# Side-chain requirements of a minibinder against Dps

A binder must pay for the water it strips from its target, and the cost is awkward to meet where nonpolar side chains lie among charged groups and exposed backbone. The site considered here, on the bacterial DNA starvation/stationary phase protection protein Dps, is such a mixture, spread over helices and loops.

Target sequence: MHNTKIDIEKETRESIIEMLNARLADSLDLKSQAKQGHWNLKGMSFIALHELFDQVATEVEDYSDMIAERVTILGGTAEGTVRVAAEKSTLSQYPMEITDGRDHVDALSTALSEFARATRANIDDSDEAGDAVTADLFTEVARGTDKLLWFVEAHIQN

Starting sequence of the 63-residue minibinder: STGFTAEEEEIIRRMSFEFLLKLDPAEFERVKRYHGLDLPYDPAELKAVFDQAIAQVRAAAAQ

The two are predicted to dock like this:
Amino acid sequence: MHNTKIDIEKETRESIIEMLNARLADSLDLKSQAKQGHWNLKGMSFIALHELFDQVATEVEDYSDMIAERVTILGGTAEGTVRVAAEKSTLSQYPMEITDGRDHVDALSTALSEFARATRANIDDSDEAGDAVTADLFTEVARGTDKLLWFVEAHIQN
Amino acid sequence: STGFTAEEEEIIRRMSFEFLLKLDPAEFERVKRYHGLDLPYDPAELKAVFDQAIAQVRAAAAQ
Repeated sequence: MHNTKIDIEKETRESIIEMLNARLADSLDLKSQAKQGHWNLKGMSFIALHELFDQVATEVEDYSDMIAERVTILGGTAEGTVRVAAEKSTLSQYPMEITDGRDHVDALSTALSEFARATRANIDDSDEAGDAVTADLFTEVARGTDKLLWFVEAHIQN
Repeated sequence: STGFTAEEEEIIRRMSFEFLLKLDPAEFERVKRYHGLDLPYDPAELKAVFDQAIAQVRAAAAQ
């Protein structure tokens, strides 16, 4: 781990970096899942969903960048390659055999919900560990993820 | 089949219409080509297409 003048103890920084790299893996998987739906939603009934899934991918990519850069700011190594994300992601898998638009919405909303829940738990964990700045970062990511979930859910009435 | 209820299909089609209204001509043409649709760019003509599509959803649900 690289030296830094940031006033957080090394052991705390190591713990925070582990949380960040876990959410980085999730976020890369989530972006891939959003793109999977985006590429497979075509036709008159799917114009809005096709664009919404791409919006999700774009915004989640920004979250990945924020998370990865915080890792390196704290002196860690961001673990952001596809094979690492595939091994470490905690998200449910996106089904490859679905054809219905509703199943795409269900898949992405599930992944968004799981990512928001894990990120929200890390708000408390990072704050308790003594890094309120990382807790604020996770808060921003969780808030944005909740909003994306809200948009996706707006396509299905309960 | 989309797997959506008739009410969900109407919502999605209204959202698709509202999204299309915001596009500039280059963006509209890209979306039109991707989906393989012959959609008019003119807002009134576009609305007529989507009103007919929603009416078809309602007619199918009434059977």

All structures and effects on binding below are computed, and should be read as plausible estimates rather than measurements. Each variant is made from the running best, initially the starting design, and is compared with it. Mutations always refer to the binder.

## 1. F19K

Phe19, in the binder's first helix, rests against target Ile47 and Glu51. When it comes to F19K, predicted binding gets much worse. The variant cannot be placed reliably on the target. Lysine could in principle pair with Glu51, but that possibility apparently does not make up for losing a broad nonpolar ring beside Ile47.

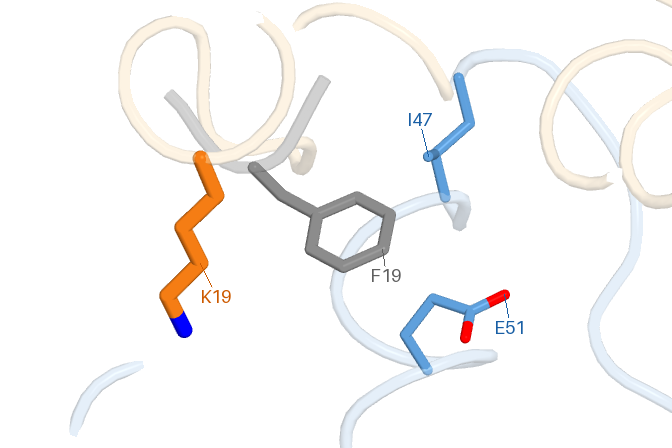
F19K laid onto the earlier design's pose, with the old side chain in gray, the new one in orange, and target Ile47 and Glu51 in blue. Each close-up shows one of several predicted models, with close polar atoms joined by dashes; some don't hold up in repeat predictions, and the text doesn't count them.

## 2. E8W

Binder Glu8, also in the first helix, forms a salt bridge with target Arg102, touches Ile156 and hydrogen-bonds to the backbone of Gln157. The modeled complex suggests that E8W greatly loosens binding relative to the running best. No dependable binding geometry emerges. Tryptophan removes the negative charge and adds considerable bulk, and either change could be responsible.

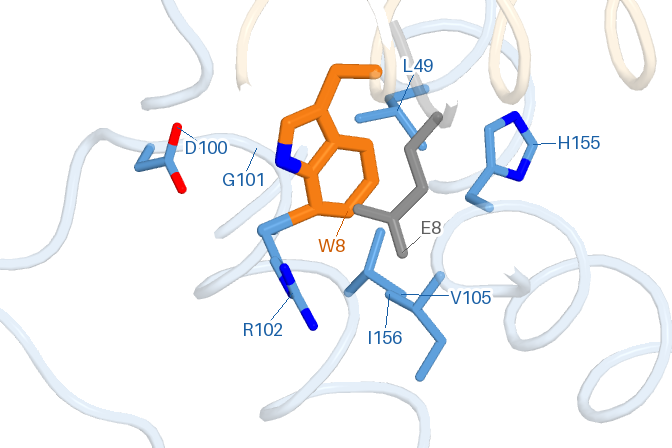
E8W among target residues including Arg102, Val105 and Ile156.

## 3. L20F

Leu20 of the binder's first helix lies against target Ile47. Computed affinity following L20F turns out lower. The variant's placement is uncertain, so its contacts offer no explanation. Since both side chains are hydrophobic, the difference presumably lies in size or shape.

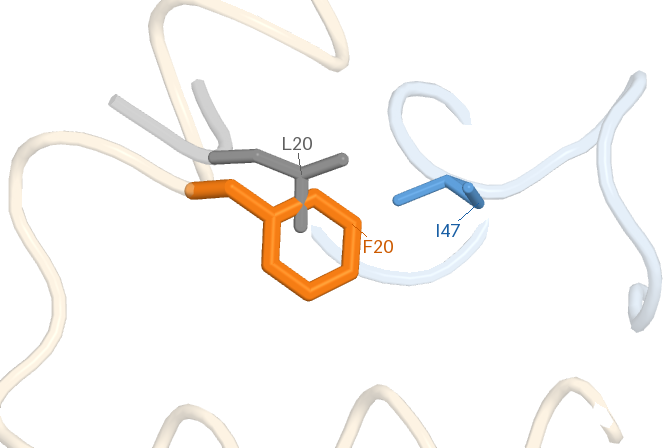
L20F beside target Ile47.

## 4. F50I

Phe50 reaches from the binder's third helix to target Met44. In terms of predicted binding, F50I is a step backward from the running best. No trustworthy arrangement of the complex is obtained. Methionine often sits favorably against aromatic rings, and the shorter, branched isoleucine may fail to supply an equivalent surface.

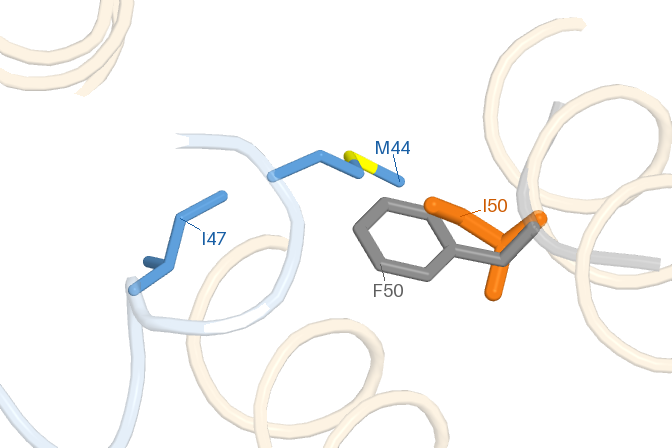
F50I with target Met44 and Ile47.

## 5. E8F

This mutation puts phenylalanine in place of binder Glu8, the partner of target Arg102, Ile156 and Gln157. The expectation is that E8F weakens binding severely. The variant has no well-defined position on the target. A ring smaller than tryptophan's thus also fares badly, which suggests that the problem goes beyond the size of the indole.

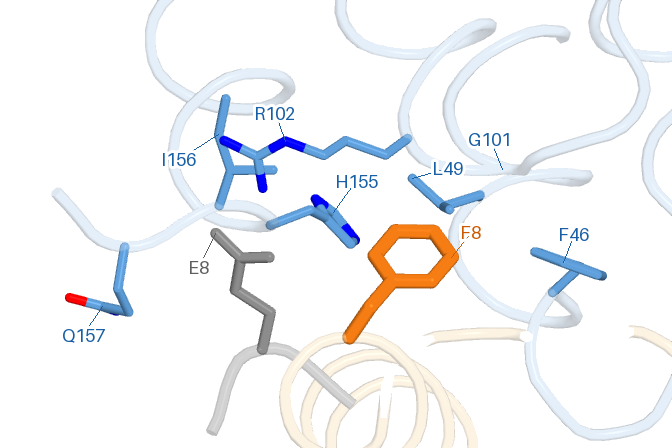
E8F laid onto the earlier design's pose, near target Arg102, Ile156 and Gln157.

## 6. E8Y

Tyrosine, a ring bearing a hydroxyl, here replaces binder Glu8, whose carboxylate pairs with target Arg102. When it comes to E8Y, modeled binding gets much worse. The new contacts cannot be assigned with confidence. A neutral hydroxyl seems no substitute for the charge, although the aromatic variants do not separate loss of the salt bridge from crowding.

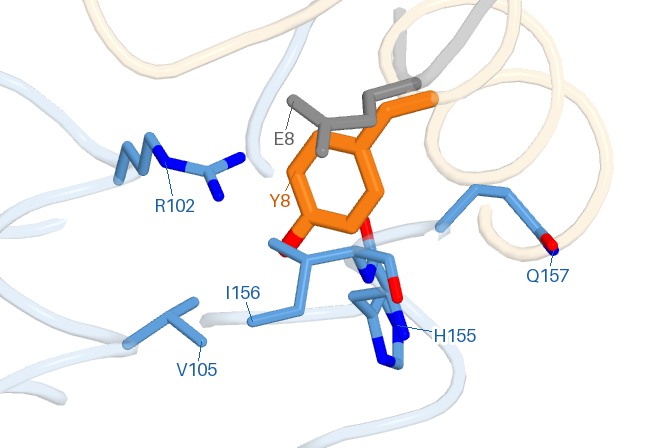
E8Y superimposed on the earlier design's pose, with target Arg102, Val105, His155, Ile156 and Gln157.

## 7. Y34F

Tyr34, in the binder's second helix, lies against target Lys42 and His50 and hydrogen-bonds to the backbone of Trp39 and Leu41. The modeled complex suggests that Y34F tightens binding relative to the running best. Phe34 keeps the contacts with Lys42 and His50, while the hydrogen bonds disappear with the hydroxyl.

A polar group must shed water to enter an interface, and its new hydrogen bonds do not always repay that cost. That may be the case here, with the ring doing the useful work. Y34F is carried forward.

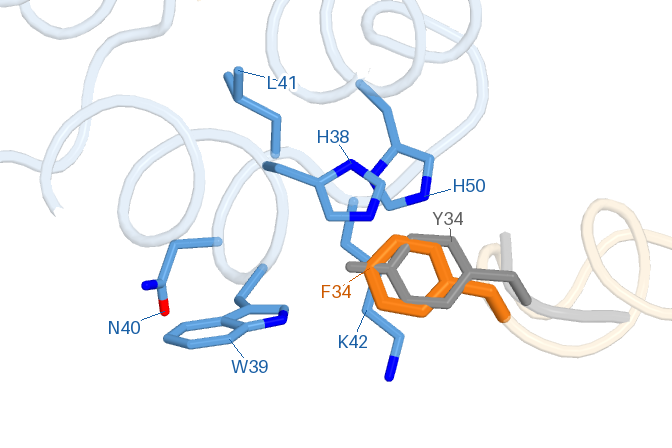
Y34F with target Trp39, Leu41, Lys42 and His50.

## 8. F19D

In the running best, which now carries Y34F, binder Phe19 leans on target Glu51. Predicted affinity following F19D turns out far lower. No reliable pose is found. Aspartate takes away the ring and would bring a negative charge near Glu51, but lysine's poor showing suggests that repulsion is not the whole explanation.

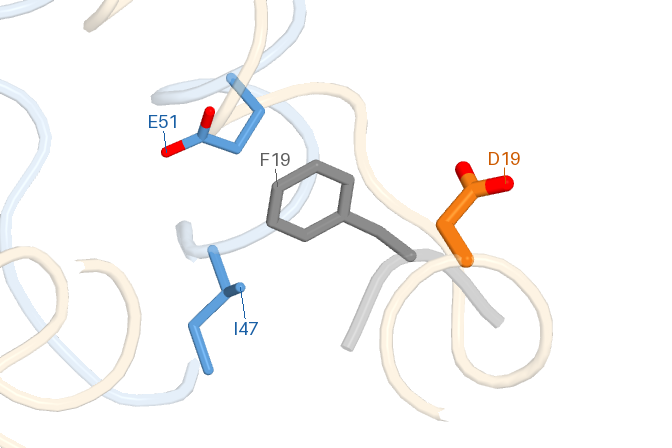
F19D laid onto the earlier design's pose, beside target Ile47 and Glu51.

## 9. G3Y

Gly3, in the binder's N-terminal loop, only grazes target Asp100 and Arg102. In terms of computed binding, G3Y falls behind the running best. The geometry of the complex is left unresolved. Glycine allows backbone angles and close approaches that other residues resist, so a tyrosine might disturb the loop even though it displaces little direct contact.

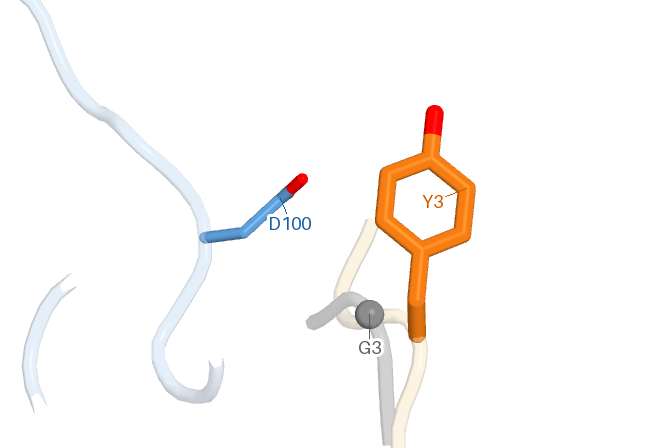
G3Y near target Asp100.

## 10. F19E

This variant exchanges binder Phe19, which lies against target Glu51, for glutamate. The prediction is that F19E weakens binding greatly. The binder cannot be positioned with confidence. Reaching one methylene farther than aspartate brings no rescue, consistent with a need for nonpolar surface at this position.

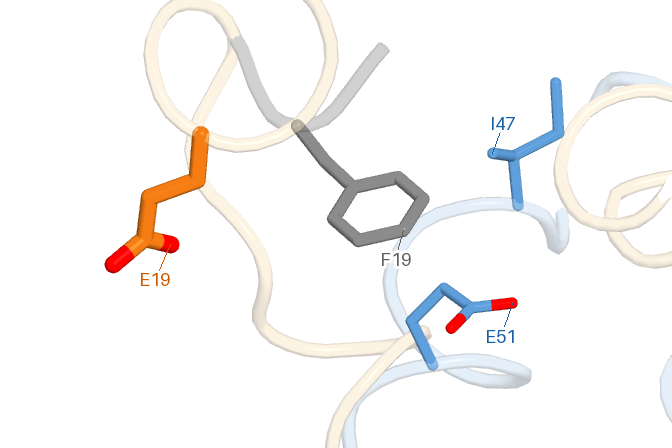
F19E superimposed on the earlier design's pose, with target Ile47 and Glu51.

## 11. F4R

Phe4, in the binder's N-terminal loop, nestles among target Leu49, Gly101, Arg102, Val105 and Ile156. When it comes to F4R, predicted binding gets worse. Where the arginine would settle remains unclear. Its charge is probably ill suited to these largely nonpolar surroundings, and target Arg102 may add repulsion.

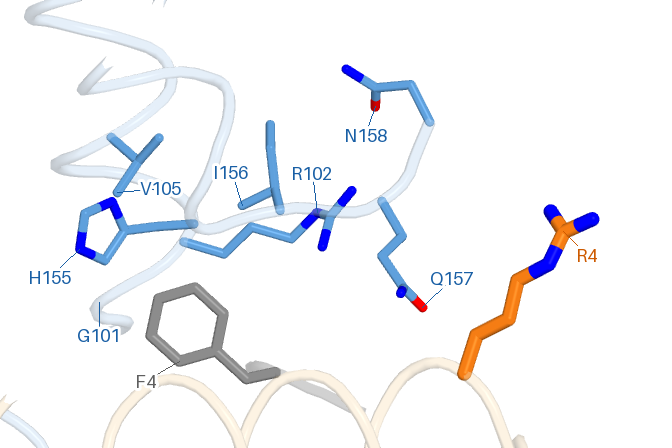
F4R laid onto the earlier design's pose, near target Gly101, Arg102, Val105 and Ile156.

## 12. F4Q

Glutamine, polar but neutral, replaces binder Phe4 in the target patch around Leu49, Val105 and Ile156. The modeled complex suggests that F4Q loosens binding relative to the running best. It yields no credible set of contacts. Because a neutral replacement also loses ground, the missing hydrophobic ring is a likelier common cause than charge.

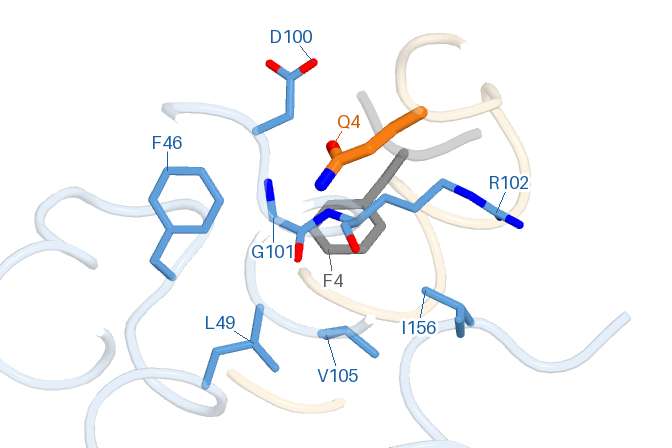
F4Q among target Phe46, Leu49, Arg102, Val105 and Ile156.

## 13. I12L

Ile12, in the binder's first helix, contacts target Leu49 and His155 in the running best. Computed affinity following I12L turns out higher. Leu12 retains these partners and also reaches target Ser45.

Nearby, binder Phe4 gains contact with target Phe46 while leaving Leu49 and Val105. Binder Arg13 settles against target Ser45, binder Ser16 hydrogen-bonds to the backbone of target Met44, and binder His35 loses its packing against target Gly43. Moving the side-chain branch one carbon outward may let the helix seat more comfortably, though no single contact can be credited. I12L joins Y34F in the running best.

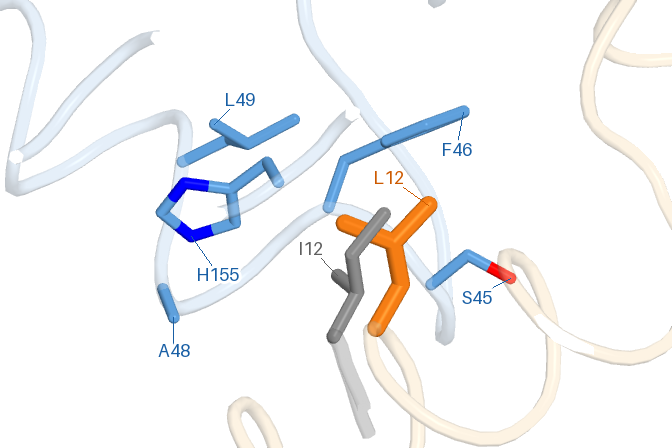
I12L with target Ser45, Phe46, Ala48, Leu49 and His155.

## 14. F19R

Binder Phe19 touches both Ile47 and Glu51 of the target in the current model. In terms of predicted binding, F19R is a large step backward from the running best. No convincing placement results. Lysine, aspartate, glutamate and arginine all fare badly here, which points to the loss of nonpolar packing, or the cost of burying a charge of either sign.

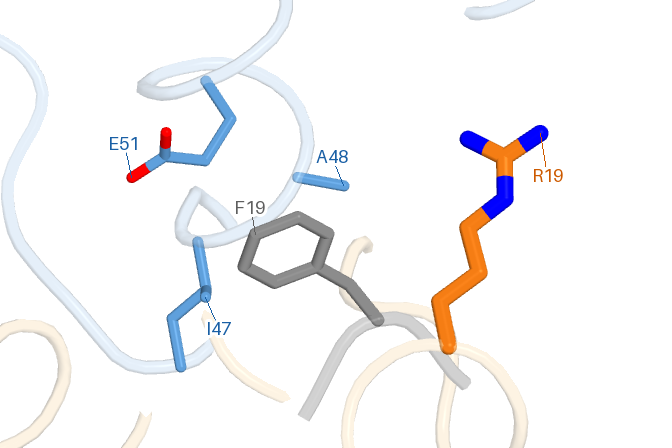
F19R laid onto the earlier design's pose, beside target Ile47, Ala48 and Glu51.

## 15. M15R

Met15, in the binder's first helix, rests on target His155. The expectation is that M15R strengthens binding greatly. Arg15 still lies against His155 and now hydrogen-bonds to the backbone of target Ala154, His155 and Gln157. A target helix ends here, and the free carbonyl oxygens at a helix's C-terminal end are natural partners for a positively charged donor. Arginine plausibly acts as a cap.

Elsewhere, the backbone of binder Gly3 gains a hydrogen bond to target Arg102. Binder Ile11 and Leu12 both meet target Ile156, with Leu12 giving up target Leu49 and His155. M15R is carried forward alongside I12L and Y34F.

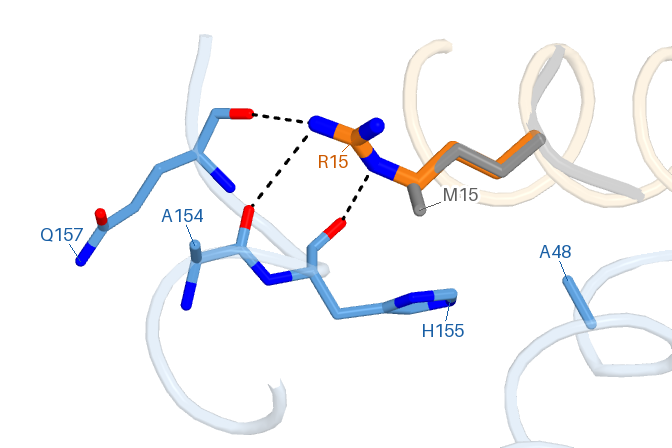
M15R with target Ala48, Ala154, His155 and Gln157.

## 16. R15E

This mutation reverses the charge of binder Arg15, which bonds to the backbone of target Ala154, His155 and Gln157. When it comes to R15E, modeled binding gets worse. Glu15 merely brushes target Ala48 and His155. Binder Gly3 loses its bond to target Arg102 and binder Ile11 leaves target Ile156 and Gln157, while binder Leu12 returns to target Leu49 and His155. A carboxylate cannot donate hydrogen bonds to carbonyls, so the result supports the capping interpretation.

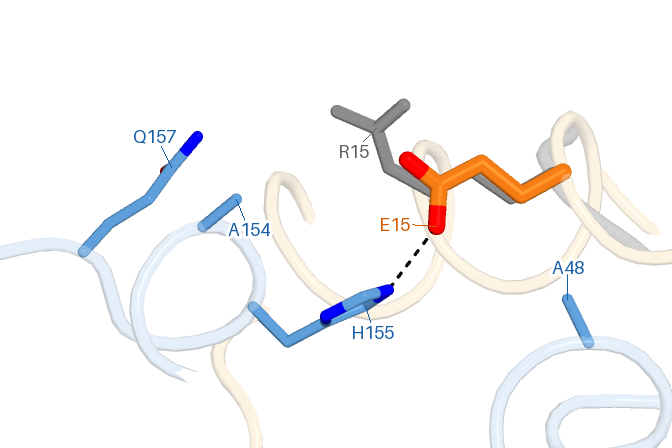
R15E with target Ala48, Ala154, His155 and Gln157.

## 17. L20F

Binder Leu20 still contacts target Ile47, now in a design carrying I12L, M15R and Y34F. The modeled complex suggests that L20F loosens binding relative to this running best. Phe20 keeps the contact with Ile47, but binder Ser16 loses its hydrogen bond to the backbone of target Ala48. The larger ring may nudge the neighboring helical turn out of place, and a poor fit would also account for the same mutation's result in the starting design.

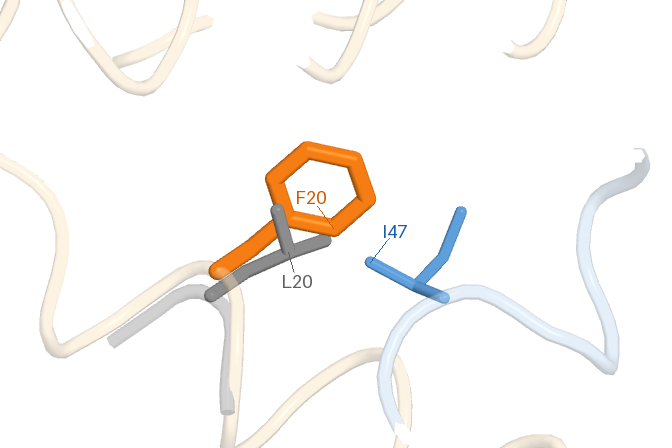
L20F next to target Ile47.

## 18. F34S

The ring of binder Phe34 lies against target Lys42 and His50. Predicted affinity following F34S turns out lower. Ser34 scarcely reaches either residue. Serine is probably too short to replace the packing that both phenylalanine and tyrosine provide.

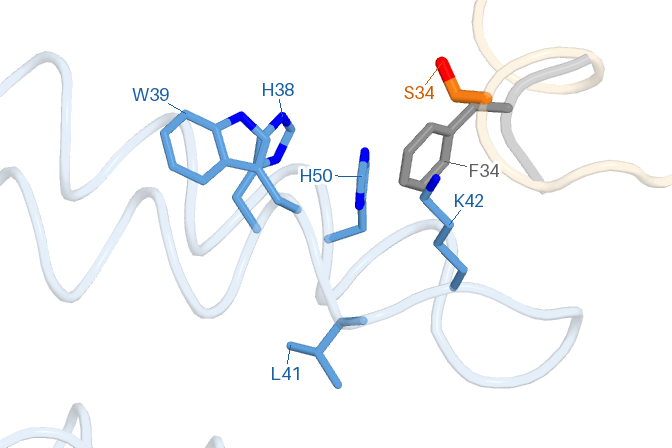
F34S near target Trp39, Leu41, Lys42 and His50.

## 19. F34R

Arginine here replaces binder Phe34, the neighbor of target Lys42 and His50. In terms of computed binding, F34R is a step backward from the running best. Arg34 touches and hydrogen-bonds to His50 and forms a salt bridge with target Glu51. The Lys42 contact is gone, however, as is the bond from binder Ser16 to the backbone of target Ala48. As with tyrosine, polar interactions from this position seem to be worth less than a plain ring.

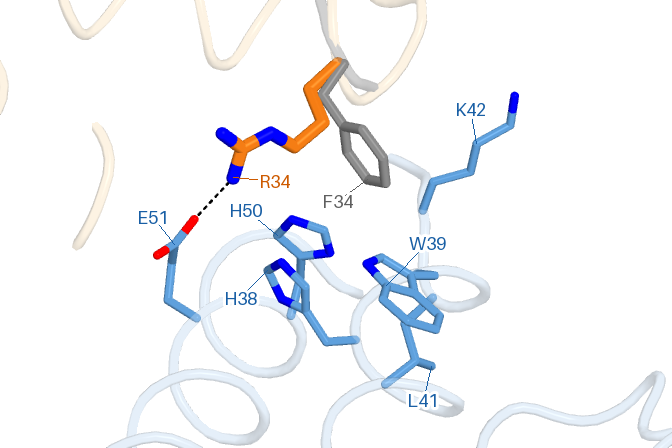
F34R near target Lys42, His50 and Glu51.

## The resulting design and what the site favors

The best design overall carries I12L, M15R and Y34F. It is predicted to bind far better than the starting design, and its interface is modeled with confidence.

Final sequence: STGFTAEEEEILRRRSFEFLLKLDPAEFERVKRFHGLDLPYDPAELKAVFDQAIAQVRAAAAQ

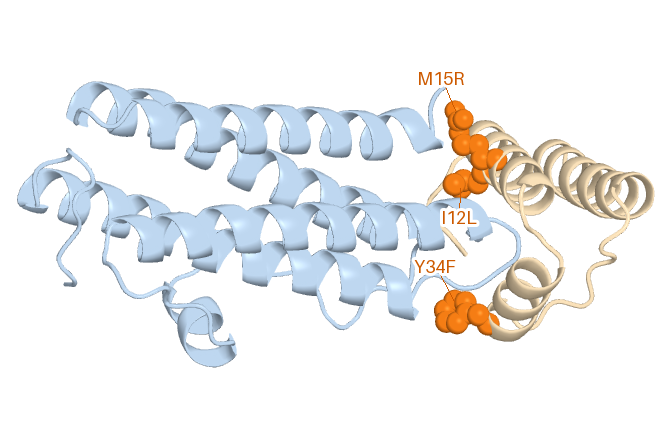
The whole final complex, with the target in pale blue, the binder in pale orange, and the side chains that differ from the start as orange spheres.

The binder's first helix carries much of the modeled interface. The predictions favor charge where it has a suitable partner: glutamate at position 8 for target Arg102, and arginine at position 15 for the backbone of target Ala154, His155 and Gln157. Along the same helix, they favor leucine over isoleucine at position 12, and Phe19 and Leu20 against target Ile47. Binder Ser16 bonds to the target backbone between Met44 and Ala48, and binder Thr2 and His35 also engage target backbone, but no variant tests these positions.

Outside that helix, the predictions favor glycine at binder position 3 and phenylalanine at positions 4, 34 and 50. These rings lie, respectively, against target Phe46 and Ile156, against Lys42 and His50, and against Met44.

The largest predicted penalties come from a charge of either sign at binder position 19 or an aromatic residue at position 8. Also disfavored are polar replacements at positions 4 and 34, tyrosine at 3, glutamate at 15, phenylalanine at 20 and isoleucine at 50. On this evidence the site prefers closely fitted nonpolar side chains around target Ile47 and His50, even at the expense of a possible hydrogen bond or salt bridge, and complementary charges at target Arg102 and the exposed helix end.